Sequence Changes at the Interface Between an Antibody Fv and a Roseobacter Lipocalin-Domain Protein

A loop arginine that follows two glutamates and an alanine was the most distinctive residue of the site studied here. It lay on a lipocalin/cytosolic fatty-acid binding domain-containing protein from Roseobacter, and the binder was an antibody Fv. Every structure and every binding outcome below was inferred by computation; none was measured.

Target sequence: MKRLARGLALFLLAACASESVPGFRDTSVPITATTRFSPQSFSGRWQVIAAYPSALFPSCAGQQWFADLDAEPAQLTVRCGSSGVYEVPVAVDARGVLQLESAELNRPARAFWVMWMDEEARTAVVGTPGGELGWILNRDRALRPDRLEAAREIMAFNGYDVTRLQRAEP
Starting Fv, heavy chain then light chain: VH: QVQLVQSGAEVKKPGASVKVSCKASGYTFTSKEIQWVRQAPGQGLEWMGEINPYSGSTEYTENFKDRVTMTRDTSTSTVYMELSSLRSEDTAVYYCARLKFSRTPAILFDVWGQGTLVTVSS VL: DIQMTQSPSSLSASVGDRVTITCGASENIYNDLNWYQQKPGKAPKLLIYGADNLEDGVPSRFSGSGSGTDFTLTISSLQPEDFATYYCQNLYDTPYTFGQGTKVEIK

In silico complex, binder last:
Amino acid sequence: MKRLARGLALFLLAACASESVPGFRDTSVPITATTRFSPQSFSGRWQVIAAYPSALFPSCAGQQWFADLDAEPAQLTVRCGSSGVYEVPVAVDARGVLQLESAELNRPARAFWVMWMDEEARTAVVGTPGGELGWILNRDRALRPDRLEAAREIMAFNGYDVTRLQRAEP
Amino acid sequence: QVQLVQSGAEVKKPGASVKVSCKASGYTFTSKEIQWVRQAPGQGLEWMGEINPYSGSTEYTENFKDRVTMTRDTSTSTVYMELSSLRSEDTAVYYCARLKFSRTPAILFDVWGQGTLVTVSS
Amino acid sequence: DIQMTQSPSSLSASVGDRVTITCGASENIYNDLNWYQQKPGKAPKLLIYGADNLEDGVPSRFSGSGSGTDFTLTISSLQPEDFATYYCQNLYDTPYTFGQGTKVEIK
């Protein structure tokens, strides 16, 4: 029965296409967390300088993160320009891993690893073990080109494909 | 009660330096950034820069980056702003202010020091 | 740098008047704008944060509105203690620039 066989093939292709969200990193490379992390050094406001495009997390012009990691409960708030505010409770461990309390994210995408932070805690690089998400964050909207390149190199060291990283619009 | 208490008025000659102190009390000193703002007589407010008391990290505006140094002493809960190569146009009241995070979310300068008058005259 | 422009630079009003002060940003600052009141010889006092949030202890006759590049501070019924200079401030990005101020004087 030719129609049934073609219908099953199309159904199987649709099922296969819906089973995965592509990651942006080679997961055979270990993800690392920075030893410079503390709740105090990461707390405050971050401008999103660059991000991987994903439907798993808000994406917009003028995106900012507000980390309140000294508070009980600790919280990450994402403001997506004029589009909305997304409040996410977090649990924070000593390695700089933020465990997000979000039912919409799959489990690997709920663990935000602060992979790098400069000595002054003004620039940070954040990723997920599965590579579904990744960001370059800075306290200021402007980031010197040499510091941006250093941040991109950190992403690459942790297995990310930096050719797919997109500059955020202010 | 949260307070920022600044050092007293200063009179300086052109070319000298001034170091203004801002002592914090009533909160965890290292948890909130301190801003410096000046106001020339009869003029508006000018943001000069900020210091993170936890890390010691600073940011200065272009106008001041070559002449200003901000430091902190965590043992005394005090920040300092030093302005060098003083000119007559540096005559102003210098304020420190605390940056606070609000969960709305927003950042704001919620507590201000009383101000320090610096007069630069020959 | 983000420039903040207040209008008017000064105004005269009577007790009981509705007063409106505007603030324009040179680029989109979303809702990252604060309003301050300053009386002679005193430090600025925060009135409004995040464009429209009233600071604790500030009378409800003060309100803020706007987003993007156009913002407004309103005093619904001016009181004797409200004669002061008012400043807006950008909090979106450094430098955290202020408007030039609006002096509210007795008519």
């Amino acid at each position: 029965m030719k129609r049934l066989a073609r219908g099953l093939a199309l159904f199987l292709l649709a099922a296969c296409a819906s089973e995965s969200v592509p990651g942006f990193r080679d997961t055979s490379v270990p993800i690392t967390a920075t030893t410079r992390f503390s709740p105090q050094s990461f707390s405050g406001r971050w401008q999103v300088i660059a991000a991987y495009p994903s439907a798993l997390f808000p994406s917009c012009a003028g995106q900012q993160w507000f980390a309140d990691l000294d508070a009980e409960p600790a919280q990450l708030t994402v403001r997506c320009g004029s589009s909305g505010v997304y409040e996410v409770p977090v649990a924070v461990d000593a390695r700089g891993v933020l465990q997000l309390e979000s039912a919409e994210l799959n489990r690997p995408a709920r663990a935000f690893w602060v992979m790098w932070m400069d000595e002054e805690a003004r620039t940070a690089v954040v990723g997920t073990p599965g590579g579904e998400l990744g960001w370059i964050l800075n306290r200021d909207r402007a980031l010197r080109p040499d510091r941006l390149e250093a941040a991109r190199e950190i992403m690459a060291f942790n297995g990310y494909d930096v050719t797919r990283l997109q500059r955020a619009e202010p | 009660q949260v307070q920022l208490v600044q050092s007293g008025a200063e009179v300086k000659k052109p070319g000298a330096s001034v170091k203004v102190s801002c002592k914090a009390s009533g909160y965890t000193f290292t948890s909130k950034e301190i801003q410096w703002v000046r106001q020339a007589p009869g003029q508006g407010l000018e943001w000069m820069g900020e210091i993170n008391p936890y890390s010691g990290s600073t940011e200065y505006t272009e106008n001041f980056k070559d002449r200003v140094t901000m430091t902190r002493d965590t043992s005394t809960s005090t920040v300092y702003m030093e302005l060098s190569s003083l000119r007559s146009e540096d005559t102003a009241v210098y304020y420190c202010a605390r940056l606070k995070f609000s969960r709305t979310p927003a950042i704001l300068f919620d507590v201000w020091g009383q101000g320090t008058l610096v007069t630069v005259s020959s | 740098d983000i420039q903040m422009t207040q209008s008017p630079s000064s105004l005269s009003a009577s007790v009981g008047d509705r007063v409106t002060i505007t603030c324009g940003a040179s680029e989109n600052i979303y809702n990252d704008l604060n309003w301050y009141q300053q009386k002679p010889g005193k430090a600025p006092k925060l009135l409004i944060y995040g464009a429209d949030n009233l600071e604790d202890g500030v009378p409800s006759r003060f309100s803020g509105s706007g987003s993007g590049t156009d913002f407004t501070l309103t005093i619904s019924s001016l009181q004797p203690e409200d004669f002061a200079t008012y400043y807006c401030q950008n909090l979106y990005d450094t430098p955290y620039t202020f408007g030039q101020g609006t002096k509210v004087e007795i008519k």

Residues were numbered sequentially along each chain. The distinctive arginine was target Arg122, which formed salt bridges with heavy-chain Glu50 and Glu59. Target Arg79 paired with light-chain Asp32, and target Arg141 with light-chain Glu27 and Asp93. Between these charged points, heavy-chain Phe101 and Pro105 lay against target Phe66. Each variant was compared with the current lead, at first the starting Fv.

1. The first variant combined heavy-chain arginine 103 to histidine with light-chain aspartate 93 to serine and threonine 94 to serine. Arg103 had formed a salt bridge with target Asp68 and hydrogen bonds to Gln75 and the backbone of Pro73; Asp93 had paired with target Arg141, and Thr94 had hydrogen-bonded to target Asp140. Predicted binding was far weaker, and the lead stood. His103 made only slight contact with target Glu87, Ser93 still lay against Arg141, and Ser94 had little contact. The loss of charge at 103 and 93 probably contributed.

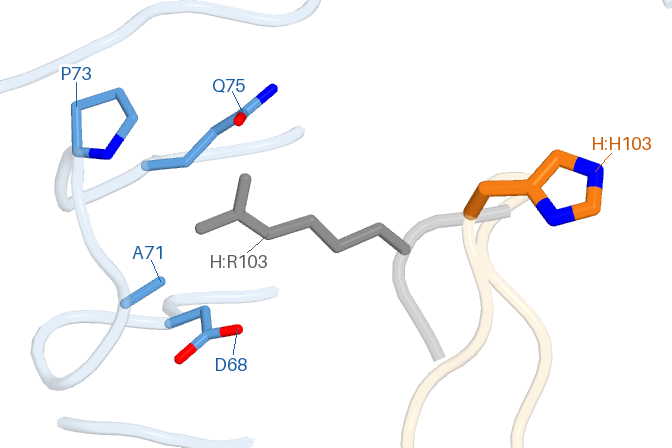
Heavy-chain arginine 103 to histidine, with the old side chain gray, the new one orange, and target Asp68, Ala71, Pro73 and Gln75 blue. Throughout, dashed lines are the polar contacts of just the one model drawn; the text counts only contacts that most of the models share.

2. Next came heavy-chain phenylalanine 101 to asparagine, light-chain aspartate 32 to glutamate and light-chain threonine 94 to phenylalanine. Phe101 had packed against target Phe66 and Asp68, Asp32 had bridged to Arg79, and Thr94 had bonded to Asp140. Together the mutations were predicted to be very harmful, and none was kept. The model gave no reliable placement, so new contacts could not be read. Polar asparagine was perhaps a poor partner for Phe66.

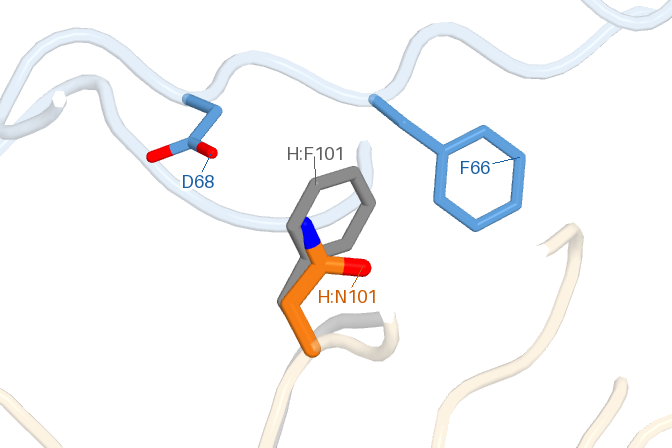
Heavy-chain phenylalanine 101 to asparagine, laid onto the earlier design's pose, with target Phe66 and Asp68.

3. This variant carried heavy-chain glutamate 33 to tyrosine, heavy-chain proline 105 to tyrosine and light-chain tyrosine 92 to glutamate. Glu33 had made only slight contact with target Arg122. Pro105 had packed on Phe66, Thr77 and Val85, with a backbone hydrogen bond to Arg79, while Tyr92 had packed on Gln64 and Arg141 and used its backbone to bond Arg45 and Gln47. The set was predicted to diminish binding severely, leaving the lead unchanged. Again the binding pose was unresolved; tyrosine's greater size at 105 may have been one difficulty.

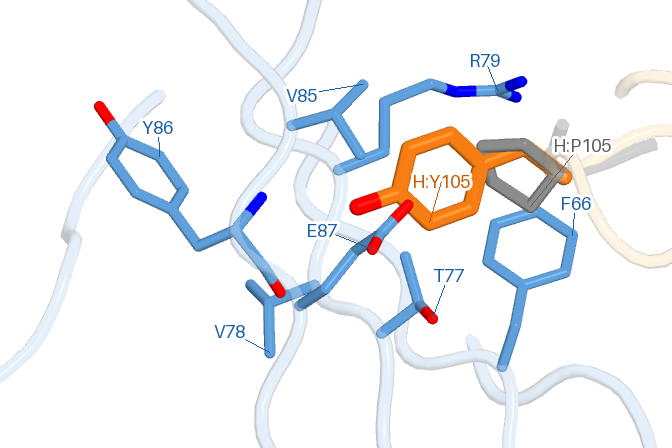
Heavy-chain proline 105 to tyrosine, laid onto the earlier design's pose, with target Phe66, Thr77, Val78, Arg79, Val85, Tyr86 and Glu87.

4. Three charged residues were replaced together: heavy-chain arginine 103 by leucine, light-chain glutamate 27 by tryptophan and light-chain aspartate 32 by glutamine. They had formed salt bridges with target Asp68, Arg141 and Arg79, respectively. Predicted binding was again far weaker, and the variant was dropped. No trustworthy contacts emerged, but none of the new side chains carried a charge to restore those pairings, a plausible cause.

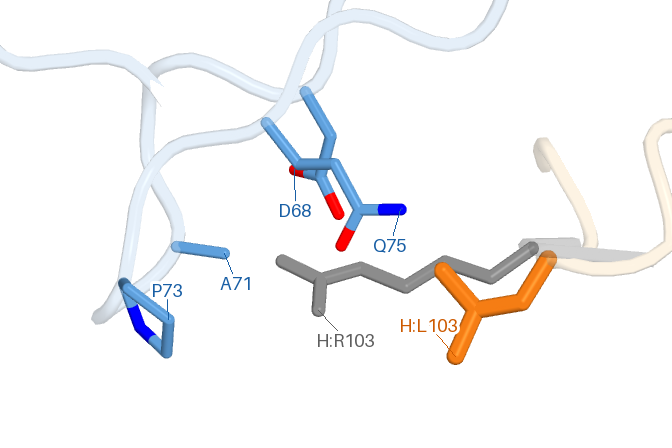
Heavy-chain arginine 103 to leucine, laid onto the earlier design's pose, with target Asp68, Ala71, Pro73 and Gln75.

5. Here heavy-chain proline 105 to methionine stood alone. The proline's packing on target Phe66, Thr77 and Val85 and its backbone bond to Arg79 were as before. The single mutation was predicted to be very harmful, so proline stayed. Its new position could not be modelled with assurance. Since methionine is also hydrophobic, its longer, more flexible side chain is a likelier culprit than polarity.

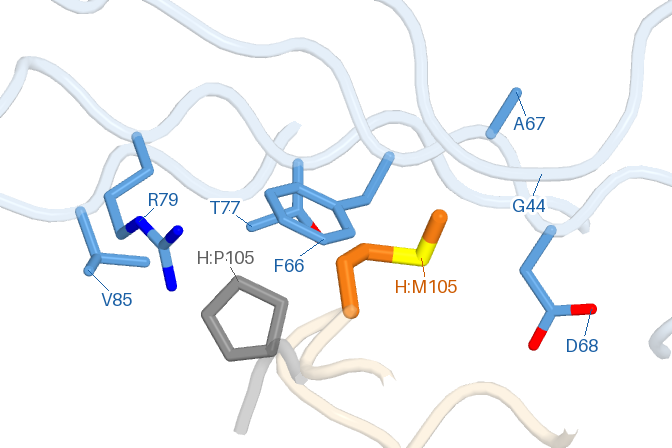
Heavy-chain proline 105 to methionine, laid onto the earlier design's pose, with target Gly44, Phe66, Ala67, Asp68, Thr77, Arg79 and Val85.

6. Light-chain tyrosine 30 to glutamate was also tried alone. Tyr30 had packed on target Gly62, Gly81 and Ser82, and its side chain had hydrogen-bonded to the backbone of Pro170. The mutation was predicted to diminish binding greatly, and tyrosine was retained. With no dependable pose, the contacts did not explain the result; lost aromatic packing was only one possibility.

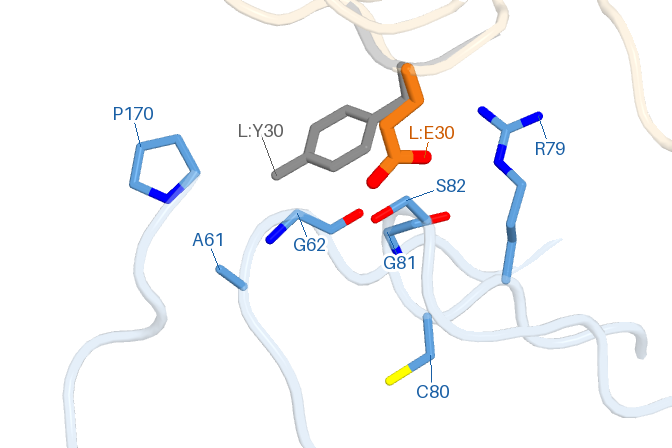
Light-chain tyrosine 30 to glutamate, laid onto the earlier design's pose, with target Ala61, Gly62, Arg79, Cys80, Gly81, Ser82 and Pro170.

7. Heavy-chain phenylalanine 101 to valine changed the residue that had packed on target Phe66 and Asp68. The mutation was predicted to be helpful, and Val101 entered the current lead. Valine packed on target Gly44 and Phe66, and heavy-chain Ile107 now also reached Phe66, although Arg103 lost its salt bridge with Asp68. A smaller side chain that remained hydrophobic probably suited this spot.

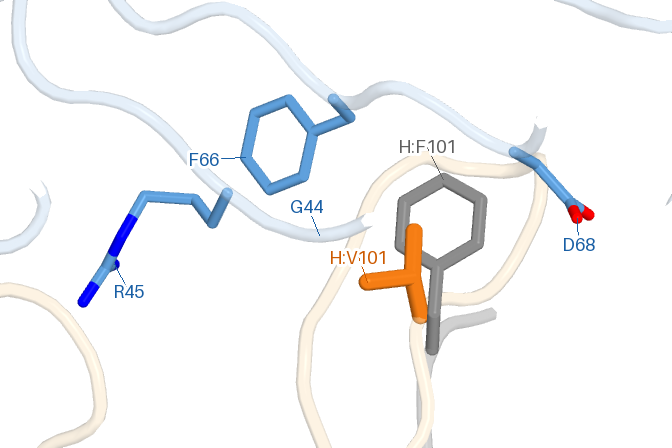
Heavy-chain phenylalanine 101 to valine, with target Gly44, Arg45, Phe66 and Asp68.

8. Heavy-chain asparagine 52 to phenylalanine altered a residue with no steady target contact. Predicted binding was stronger, and Phe52 joined Val101 in the lead. The new ring packed on target Ser41 and Ala121. Heavy-chain Thr28 gained packing on Asp70 and Ser31 on Gln40, while Tyr54 lost its hydrogen bond to Ser38. The larger hydrophobic side chain likely used surface that asparagine had left uncovered.

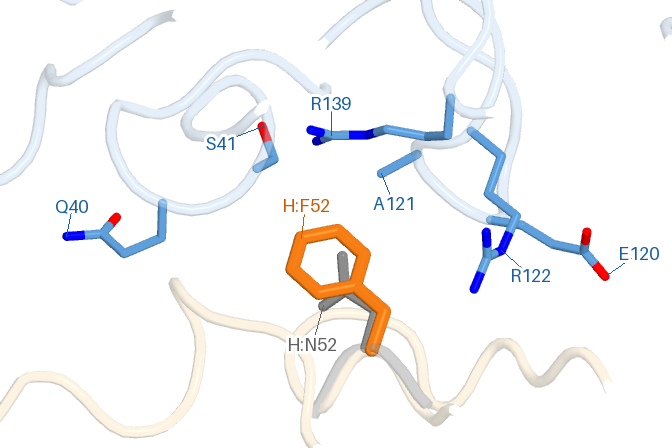
Heavy-chain asparagine 52 to phenylalanine, with target Gln40, Ser41, Glu120, Ala121, Arg122 and Arg139.

9. In heavy-chain serine 31 to tyrosine, the old residue had packed on target Gln40 and hydrogen-bonded to Asp70. The mutation was predicted to be harmless but no improvement, so serine remained. Tyr31 packed on Pro39, Gln40, Ser43 and Asp70, and heavy-chain Lys32 gained a salt bridge with Asp70, while Thr28 lost its packing there. The contacts did not explain why this broader contact brought no gain.

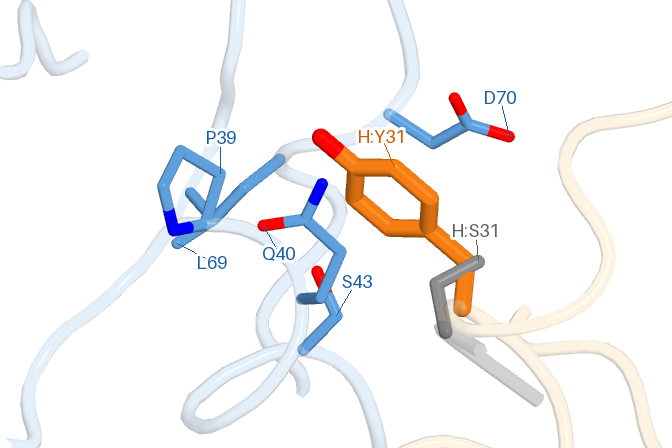
Heavy-chain serine 31 to tyrosine, with target Pro39, Gln40, Ser43, Leu69 and Asp70.

10. Heavy-chain alanine 106 to serine was combined with light-chain tyrosine 30 to glutamate and threonine 94 to lysine. Ala106 had made slight contact with target Phe66; Tyr30 had packed on Gly62, Gly81 and Pro170, and Thr94 had hydrogen-bonded to Asp140. Together they were predicted to boost binding, and all three were carried forward. Glu30 formed a salt bridge with target Arg79, and Lys94 one with Asp140, despite lying near like-charged Arg122. Ser106 changed little. The new charge pairs may have helped, but the individual contributions could not be separated.

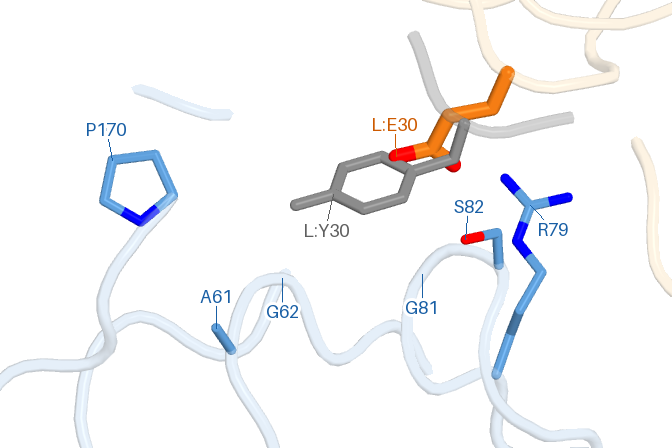
Light-chain tyrosine 30 to glutamate, with target Ala61, Gly62, Arg79, Gly81, Ser82 and Pro170.

11. Heavy-chain threonine 58 to glutamate affected a residue only marginally in contact with target Arg122. Predicted binding was essentially unchanged, and threonine was kept. Glu58 touched Arg122 just as lightly. Its opposite charge formed no steady salt bridge, which may be why nothing was gained.

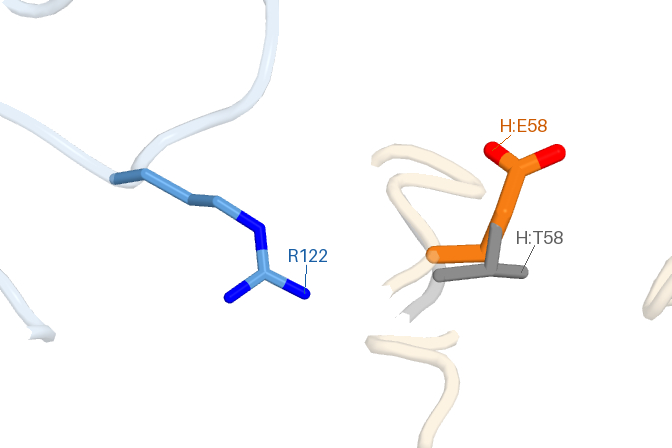
Heavy-chain threonine 58 to glutamate, with target Arg122.

12. Heavy-chain serine 57 to phenylalanine replaced a residue that had packed on target Glu120 and Arg122 and hydrogen-bonded to Arg122. The mutation was predicted to be neutral, and the lead kept its serine. Phe57 packed on the same two residues, but Phe52 lost its contacts with Ser41 and Ala121, and Glu59 its salt bridge with Arg122. Those losses may have offset any benefit of the added bulk.

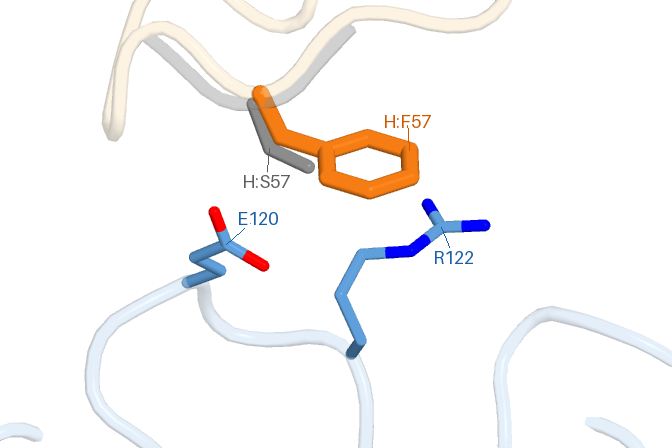
Heavy-chain serine 57 to phenylalanine, with target Glu120 and Arg122.

13. This variant joined heavy-chain serine 55 to leucine, heavy-chain serine 106 to alanine and light-chain tyrosine 96 to methionine. Ser55 had bonded to the backbone of target Glu120, Ser106 had only grazed Phe66, and Tyr96 had hydrogen-bonded to Arg45. The combination was predicted to be very harmful and was rejected. Leu55 still packed on Glu120, Ala106 behaved like serine, and Met96 had no steady contact. Leucine and methionine could not replace the lost side-chain hydrogen bonds, a likely factor.

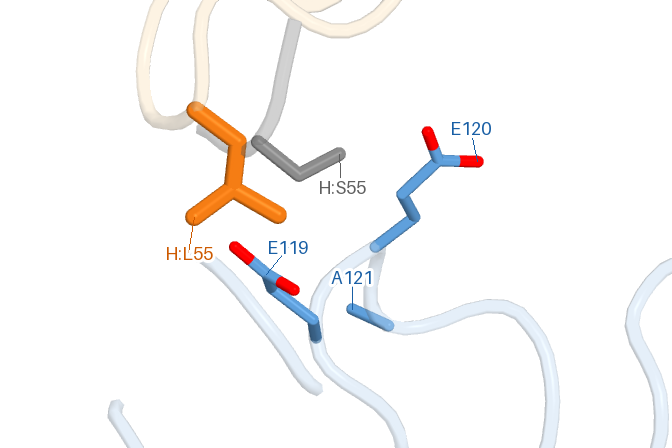
Heavy-chain serine 55 to leucine, with target Glu119, Glu120 and Ala121.

14. Heavy-chain serine 106 to alanine returned alongside heavy-chain isoleucine 107 to glycine and light-chain lysine 94 to threonine. Ile107 had packed on target Arg45 and Phe66, Lys94 had bridged to Asp140, and Ser106 had made slight contact with Phe66. Predicted binding was much weaker, and the lead held. Neither Ala106 nor Gly107 kept steady contact, and Thr94 met Asp140 only lightly. Glycine, lacking a side chain, could not replace isoleucine's packing, which may have mattered.

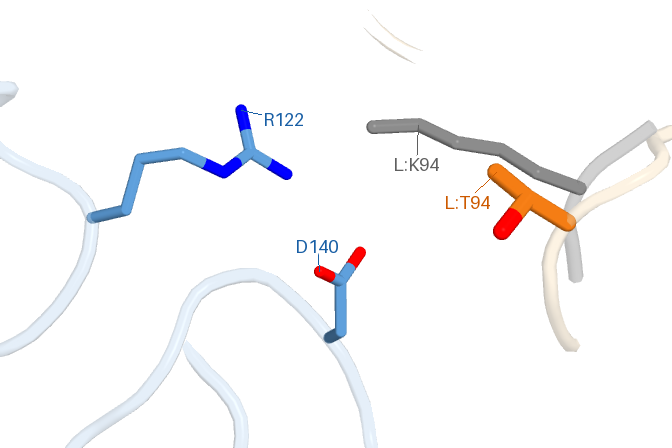
Light-chain lysine 94 to threonine, with target Arg122 and Asp140.

15. Three heavy-chain mutations followed: serine 31 to leucine, phenylalanine 52 to tryptophan and serine 55 to glutamine. Ser31 had packed on target Gln40 and bonded to Asp70, Phe52 had packed on Ser41 and Ala121, and Ser55 had bonded to the backbone of Glu120. The trio was predicted to diminish binding severely, and the lead was unchanged. Leu31 packed on Gln40 and Asp70, Trp52 added Arg139, and Gln55 kept packing on Glu120. The hydrogen bonds at 31 and 55 were gone, a possible but incomplete explanation.

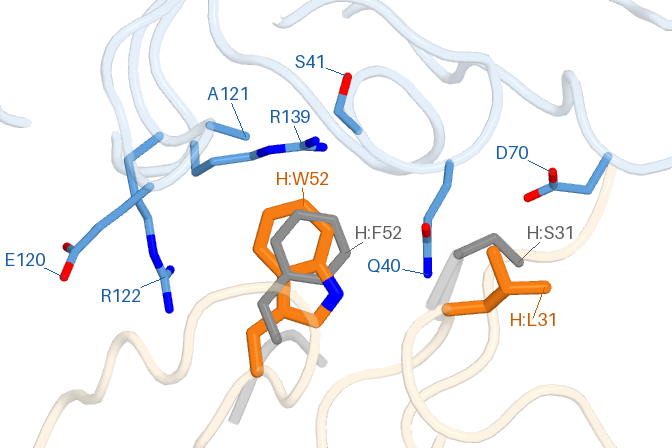
Heavy-chain phenylalanine 52 to tryptophan and serine 31 to leucine, with target Gln40, Ser41, Asp70, Glu120, Ala121, Arg122 and Arg139.

16. Heavy-chain serine 31 to asparagine and arginine 103 to tyrosine were paired with light-chain tyrosine 92 to valine. Ser31 had its usual contacts with target Gln40 and Asp70; Arg103 now bridged to Glu87 and packed on Gln75, and Tyr92 packed on and hydrogen-bonded to Arg141. Predicted binding was far weaker, so the variant was discarded. Asn31 reproduced serine's contacts, Tyr103 had none that were steady, and Val92 still packed on Arg141. Loss of the positive charge at 103 was a plausible contributor.

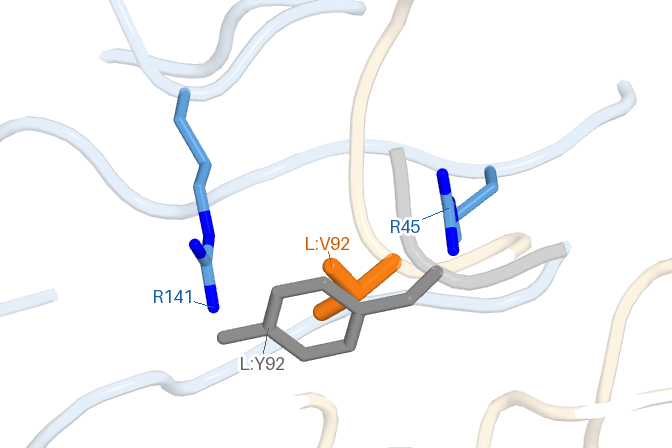
Light-chain tyrosine 92 to valine, with target Arg45 and Arg141.

The best design overall was therefore the lead established by the tenth variant, carrying heavy-chain Val101, Phe52 and Ser106 with light-chain Glu30 and Lys94. It was predicted to bind far better than the starting Fv.

Final Fv, heavy chain then light chain: VH: QVQLVQSGAEVKKPGASVKVSCKASGYTFTSKEIQWVRQAPGQGLEWMGEIFPYSGSTEYTENFKDRVTMTRDTSTSTVYMELSSLRSEDTAVYYCARLKVSRTPSILFDVWGQGTLVTVSS VL: DIQMTQSPSSLSASVGDRVTITCGASENIENDLNWYQQKPGKAPKLLIYGADNLEDGVPSRFSGSGSGTDFTLTISSLQPEDFATYYCQNLYDKPYTFGQGTKVEIK

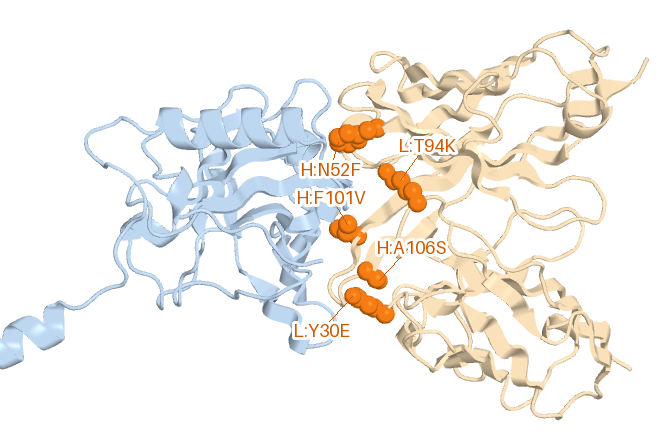
The whole final complex, with the target pale blue, the binder pale orange, and side chains that differ from the start shown as orange spheres.

Overall, the predictions favored a binder that matched this target's charges around a compact hydrophobic patch. At target Phe66, heavy-chain position 101 favored valine over phenylalanine, and position 105 favored proline: methionine alone was very harmful. Isoleucine at 107 also packed there, though its replacement by glycine was tested only in company. Phenylalanine at heavy-chain 52 suited Ser41 and Ala121; tryptophan there appeared only in a failed combination.

Acidic side chains were modelled against the target's arginines: heavy-chain Glu50 and Glu59 at Arg122, and light-chain Asp32 and Glu30 at Arg79. The two heavy-chain glutamates were never varied, and Glu30 was harmful alone in the starting Fv but part of a helpful trio later. Light-chain Lys94 suited Asp140 within that same trio. Heavy-chain Arg103 faced acidic Asp68 or Glu87, and every variant replacing it, always alongside other mutations, was predicted to be much weaker. Small, polar Ser55 and the light-chain tyrosines 92 and 96 also seemed worth keeping, with the same reservation. Heavy-chain positions 31, 57 and 58 each tolerated one single mutation without gain. The predictions thus advised against bulk at heavy-chain 105, against discarding charged partners, and against assuming that more contact meant stronger binding.